# Nanobody design against a Cetobacterium nucleotidyltransferase domain-containing protein

Target sequence: MLTREELLKSLKDNKEKLEMLGAFKIGIFGSYAKGTATEDSDIDILLELNPEGDIYGNYCNVKYFLEELYNKKVDLLTTSHFRRNYKTELAKKHNEIIQKKIMASVIYI

Starting nanobody (both chains are numbered sequentially): QVQLVESGGGLVQAEGSLRLSCLVSGDILDFLRVGWYRQAPGKQREFVARILSFGFIDYADSVRGRFTISKDNSKKTLYLQMGSLQPEDTAVYYCRLKLFDSYWGQGTQVTVSS

All structures and binding effects described here are computed predictions, not measurements.

## Candidate 1

Q: How is a variant with L to Y at position 29, L to M at position 52 and F to Y at position 100 predicted to bind, compared with the starting nanobody?

A: It is predicted to bind more tightly and becomes the parent sequence. In CDR1, L29 has no stable partner, whereas Y29 reaches the target's helical A91 and H94. In CDR2, M52 keeps leucine's contact with target K63. In CDR3, Y100 adds target I98 to the K101 and I102 that phenylalanine touches. Binder D58 also gains a salt bridge to target K73. Broader contact may explain the gain, but no single mutation can be credited.

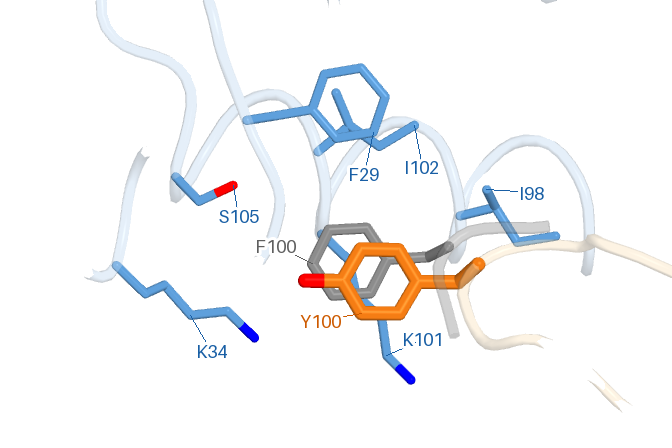
F to Y at position 100 near target I98, K101 and I102, with the old side chain gray, the new one orange and target residues blue. Only one of the repeated predictions is pictured each time, with dashes for its possible hydrogen bonds; the text follows the consensus of the predictions, so the two can differ.

## Candidate 2

Q: What is the predicted impact of F to Y at position 56 on binding strength?

A: Predicted strength is essentially unaffected, so the parent sequence stays. This CDR2 ring lies against target C60, K63 and Y64 on a helix. Tyrosine keeps those contacts, touches target Y59 and hydrogen-bonds to Y64. The new bond may only repay the cost of taking the hydroxyl out of water.

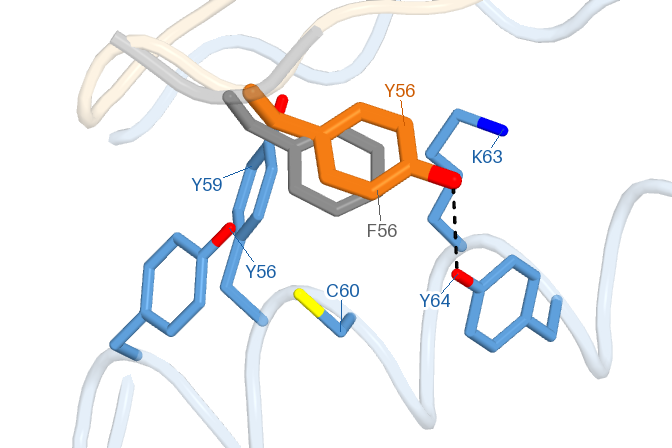
F to Y at position 56, beside target Y59, C60, K63 and Y64.

## Candidate 3

Q: Does L to M at position 32 affect how the binder is expected to bind?

A: It doesn't appear to, and L32 is kept. Both side chains rest against R84 in a target loop, suggesting that either can supply the nonpolar contact this CDR1 position makes.

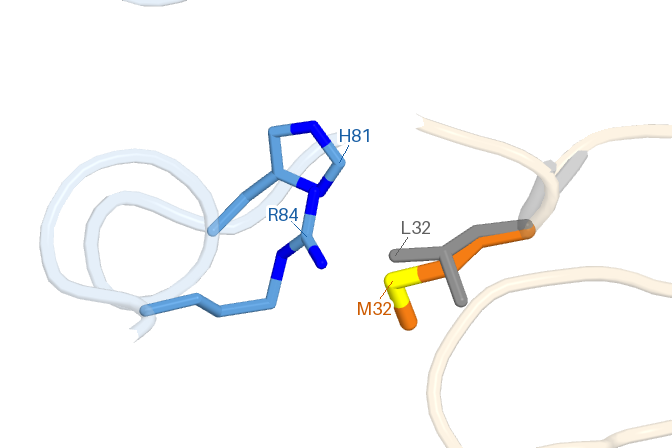
L to M at position 32, with target H81 and R84.

## Candidate 4

Q: Does R to W at position 50 impair predicted binding?

A: Yes, predicted binding is severely impaired, and the mutation is dropped. R50 in CDR2 forms a salt bridge with target E67, hydrogen-bonds to the backbone of target V74 and touches K73, despite the like charges of K73 and K63. The tryptophan variant cannot be placed reliably on the target. A bulky, neutral ring probably cannot replace arginine's polar links.

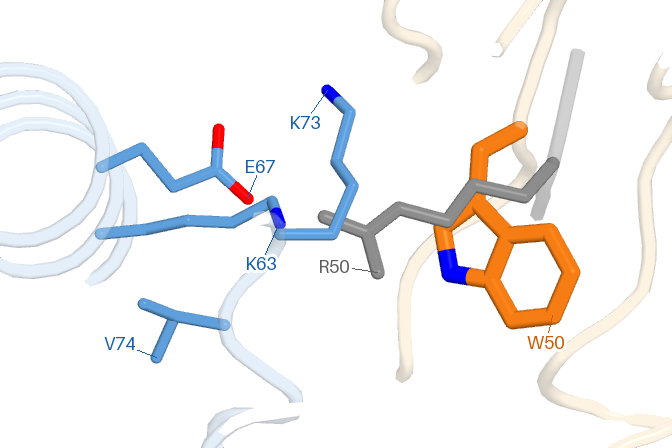
R to W at position 50, among target K63, E67, K73 and V74.

## Candidate 5

Q: Do Y to F at position 29, F to L at position 56 and D to S at position 58 together weaken the modelled interaction?

A: Yes, the modelled interaction is far weaker, and none is retained. In the parent sequence, Y29 meets target A91 and H94, F56 covers the helix around target C60, and D58 in CDR2 pairs with target K63 and K73. No dependable pose emerges for the variant. Losing the aspartate's charge is a plausible cause, but the three effects cannot be separated.

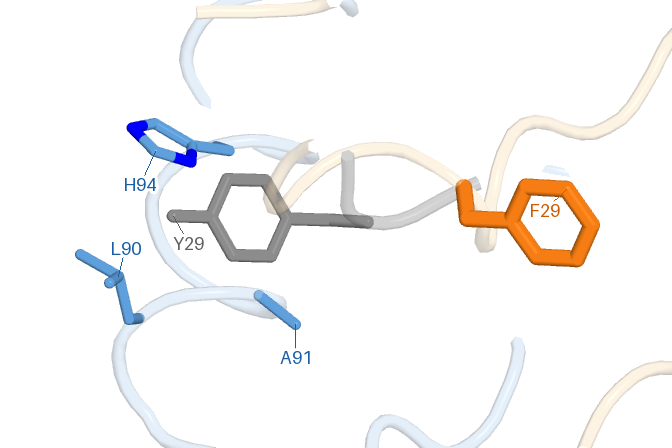
Y to F at position 29, overlaid on the parent's pose near target L90, A91 and H94.

## Candidate 6

Q: True or false: a variant with Y to L at position 29, R to T at position 50 and F to K at position 54 is predicted to outperform the parent sequence.

A: False, it is predicted to underperform badly and is discarded. Its binding mode is uncertain. Position 29 returns to a residue that originally made no lasting contact, and threonine lacks the charge and reach of R50. Lysine puts a charge where F54 in CDR2 meets the largely nonpolar surface of target I55, Y56, Y59 and T78. Any of these could contribute.

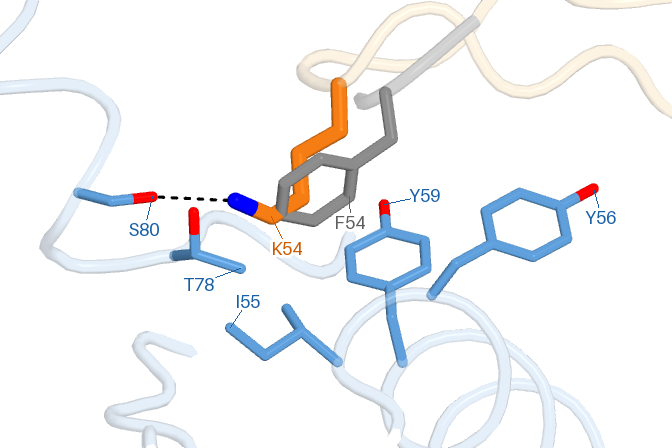
F to K at position 54, with target I55, Y56, Y59 and T78.

## Candidate 7

Q: How is the variant with Y to R at position 100 expected to bind, relative to the parent sequence?

A: It is expected to bind much more weakly, so Y100 stays. The tyrosine ring lies along target I98, K101 and I102, while the arginine variant has no trustworthy placement. Arginine probably suits the isoleucines poorly and may be repelled by target K101 and K34.

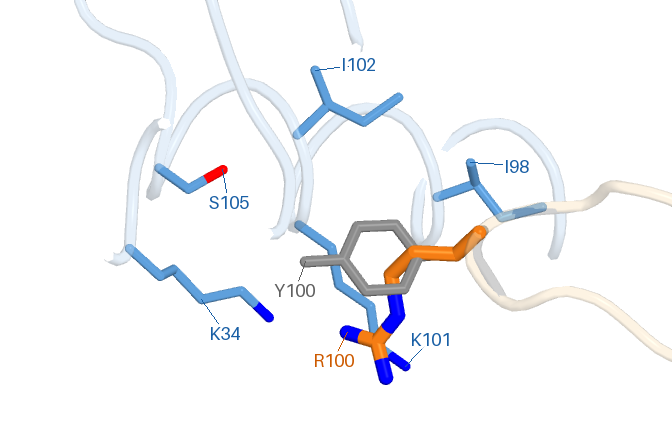
Y to R at position 100, overlaid on the parent's pose near target K34, I98, K101 and I102.

## Candidate 8

Q: What is the computed impact of Y to F at position 29, S to R at position 53 and D to F at position 58?

A: Computed binding strength falls sharply, and the parent sequence is unchanged. The variant's pose is unresolved. Position 29 loses its hydroxyl, a long cation replaces the small CDR2 serine beside target Y59, and position 58 can no longer form salt bridges with target K63 and K73. Like candidate 5, this removes both Y29 and D58, so neither can be singled out.

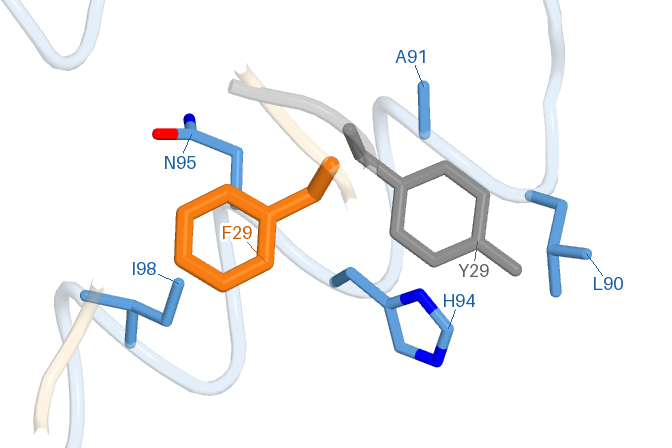
Y to F at position 29, overlaid on the parent's pose beside target A91, H94 and N95.

## Candidate 9

Q: Does R to W at position 33 affect predicted binding?

A: It seems to: predicted binding weakens, and R33 is kept. This CDR1 arginine lies against D75 and L77 on a target strand and forms a salt bridge with D75. With tryptophan, the complex cannot be modelled with confidence. The ring might suit the leucine, but it offers the aspartate no countercharge.

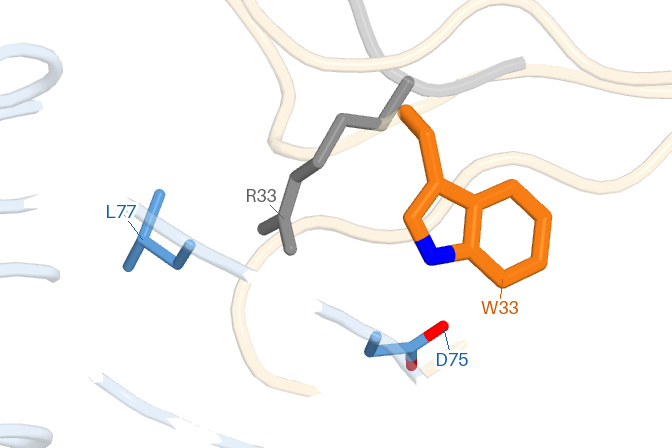
R to W at position 33, facing target D75 and L77.

## Candidate 10

Q: Does I to V at position 28 impair predicted binding?

A: No, it improves predicted binding, and V28 joins the parent sequence. Neither residue touches the target consistently, so the contacts do not explain the gain. An indirect effect on the shape of CDR1 is possible.

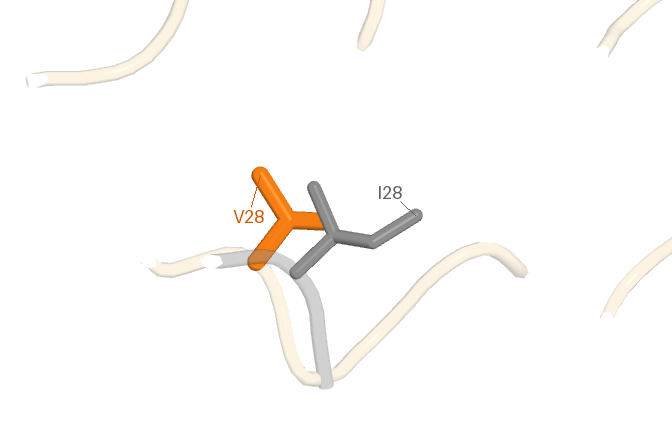
I to V at position 28, with no target residue close enough to be drawn.

## Candidate 11

Q: With V28 in place, does F to Y at position 56 weaken the modelled interaction?

A: No, the modelled interaction is essentially unaffected, and F56 remains. Both rings contact the target's Y56, Y59, C60 and K63. Tyrosine again hydrogen-bonds to target Y64, showing that an added bond need not make a better design.

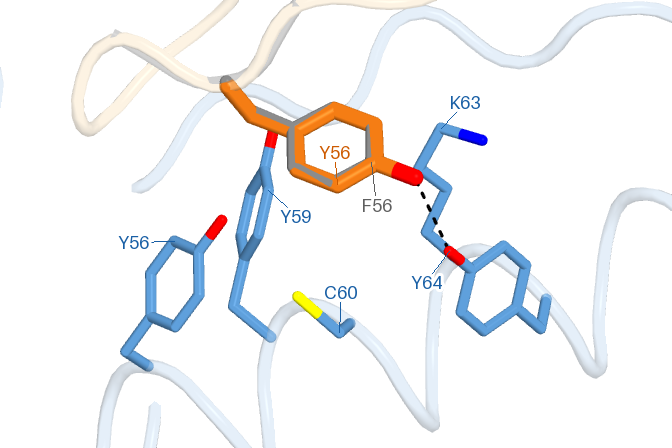
F to Y at position 56, beside the target's Y56, Y59, C60, K63 and Y64.

## Candidate 12

Q: True or false: the variant with Y to F at position 100 is expected to outperform the parent sequence.

A: False, the two are expected to tie, and Y100 is retained. Either ring sits against target K101 and I102, so the hydroxyl seems dispensable. This hints that candidate 1 owes more to its other mutations, although the background now differs at position 28.

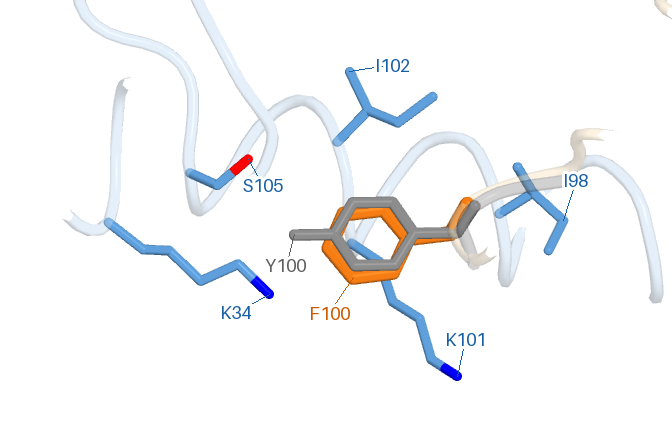
Y to F at position 100, with target I98, K101 and I102.

## Candidate 13

Q: How is the variant with F to M at position 56 predicted to bind, compared with the parent sequence?

A: It is predicted to bind about as well, and is not adopted. Methionine keeps target Y59, C60 and K63 while trading the target's Y56 for Y64. CDR1 contacts also shift: binder D27 gains target L90, and binder Y29 loses target H94. Position 56 appears to need nonpolar bulk more than an aromatic ring specifically.

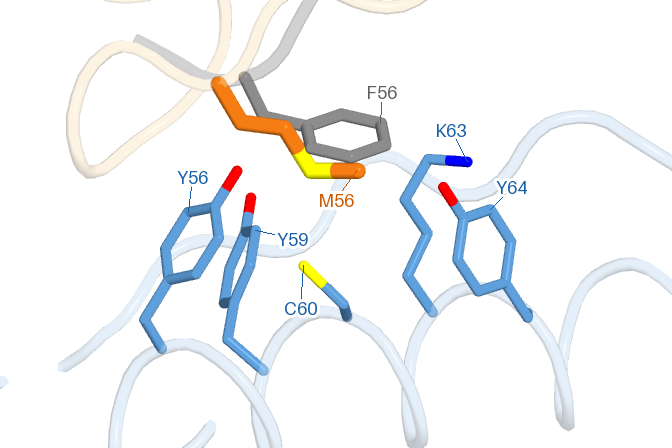
F to M at position 56, near target Y59, C60, K63 and Y64.

## Candidate 14

Q: What is the predicted impact of R to N at position 50?

A: Predicted binding strength drops steeply, so R50 stays. The variant yields no credible pose. Asparagine can form hydrogen bonds, but it is neutral and probably too short to link target E67 with the V74 backbone. Since tryptophan also fares badly, arginine's combination of charge and reach seems to matter.

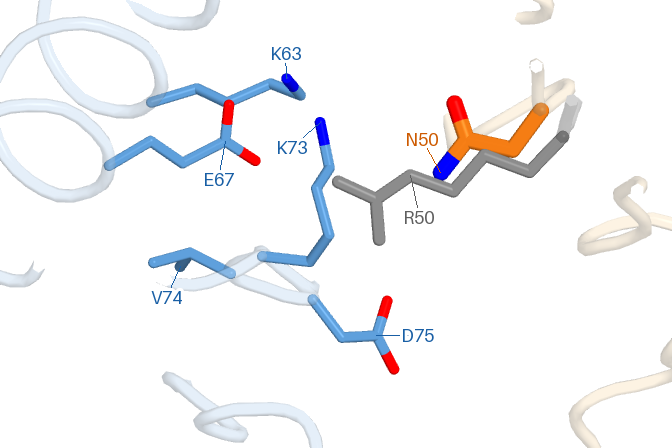
R to N at position 50, among target K63, E67, K73 and V74.

## Candidate 15

Q: Does D to S at position 30 affect computed binding?

A: It seems to: computed binding weakens, and the mutation is rejected. D30 in CDR1 hydrogen-bonds to target H81 and forms a salt bridge with target R84. Serine holds neither, and binder L99 also loses touch with target I98. This basic patch likely favors a carboxylate.

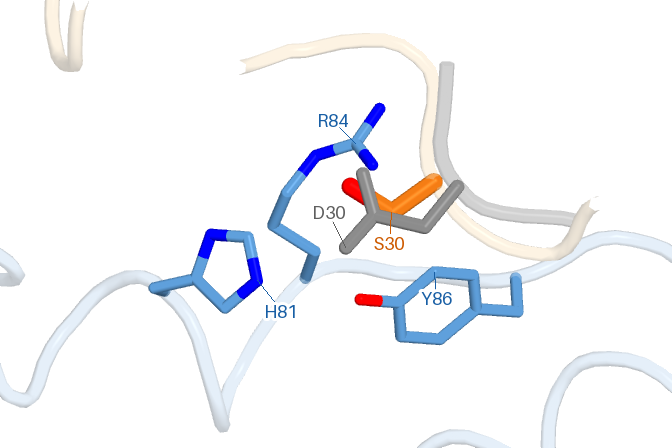
D to S at position 30, with target H81, R84 and Y86.

## Candidate 16

Q: Does R to K at position 96 impair predicted binding?

A: No, predicted binding is left intact, though without a gain the parent sequence keeps R96. Both residues at this CDR3 position form a salt bridge with D42 in a target loop, so positive charge appears to be enough.

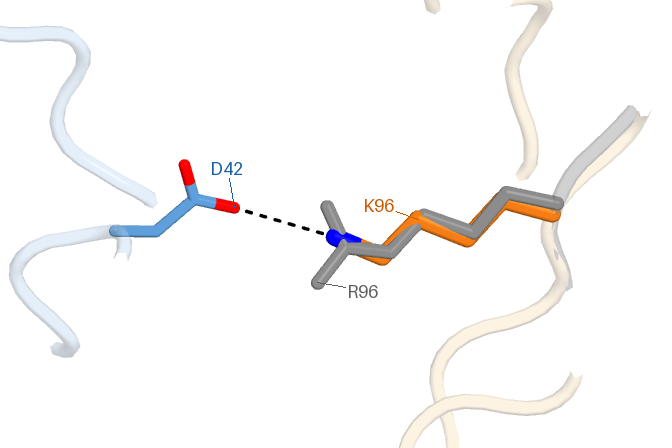
R to K at position 96, opposite target D42.

## Candidate 17

Q: Does F to L at position 54 weaken the modelled interaction?

A: No, the modelled interaction tightens, and L54 is carried forward. Leucine keeps target Y59 and T78 but gives up the target's I55 and Y56, and binder R50 no longer leans on target K73. Meanwhile, binder S53 gains contact with target L77 and hydrogen bonds to the backbone and side chain of target T78. The smaller nonpolar residue may let CDR2 settle closer to this strand.

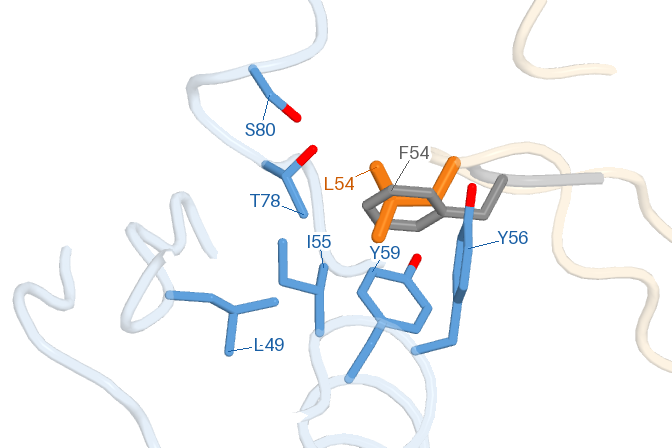
F to L at position 54, with target I55, Y56, Y59 and T78.

## What the target favors

The best design comes from candidate 17 and carries V28, Y29, M52, L54 and Y100. It is predicted to bind far better than the starting nanobody, with moderate confidence in the modelled interface.

Final sequence: QVQLVESGGGLVQAEGSLRLSCLVSGDVYDFLRVGWYRQAPGKQREFVARIMSLGFIDYADSVRGRFTISKDNSKKTLYLQMGSLQPEDTAVYYCRLKLYDSYWGQGTQVTVSS

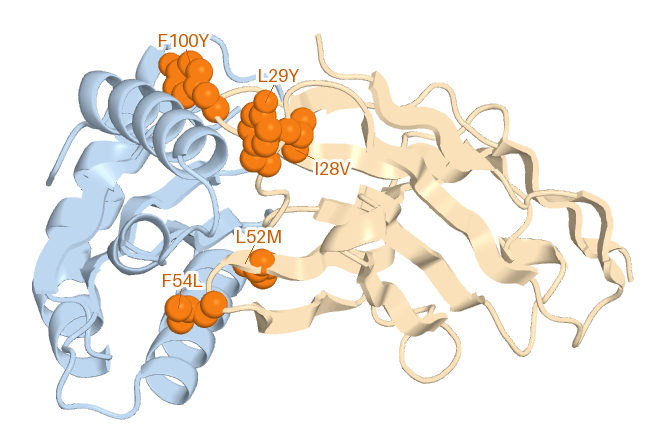
The final complex, with the target pale blue, the binder pale orange and side chains that differ from the start as orange spheres.

The predictions favor matched charges. Binder R50 serves target E67 and the V74 backbone, R33 pairs with target D75, and arginine or lysine at position 96 meets target D42. Binder K98, never varied, bridges target D42, D44 and D75. Aspartate is preferred to serine at position 30, although in the final model it touches target Y86 instead of pairing with R84. Binder D58 complements target K63 and K73, but is never tested alone.

The nonpolar contacts are more tolerant. Position 56 accepts F, Y or M against the helix bearing target C60, position 32 accepts L or M, and position 100 accepts either F or Y. Leucine is favored over phenylalanine at position 54, beside an S53 that bonds to target T78. Y29 covers target L90, A91 and H94, though its own contribution is not isolated, and V28 helps without direct contact.

The predictions argue against replacing R33 or R50 with neutral residues, removing the acid at position 30, or putting a positive charge at position 100.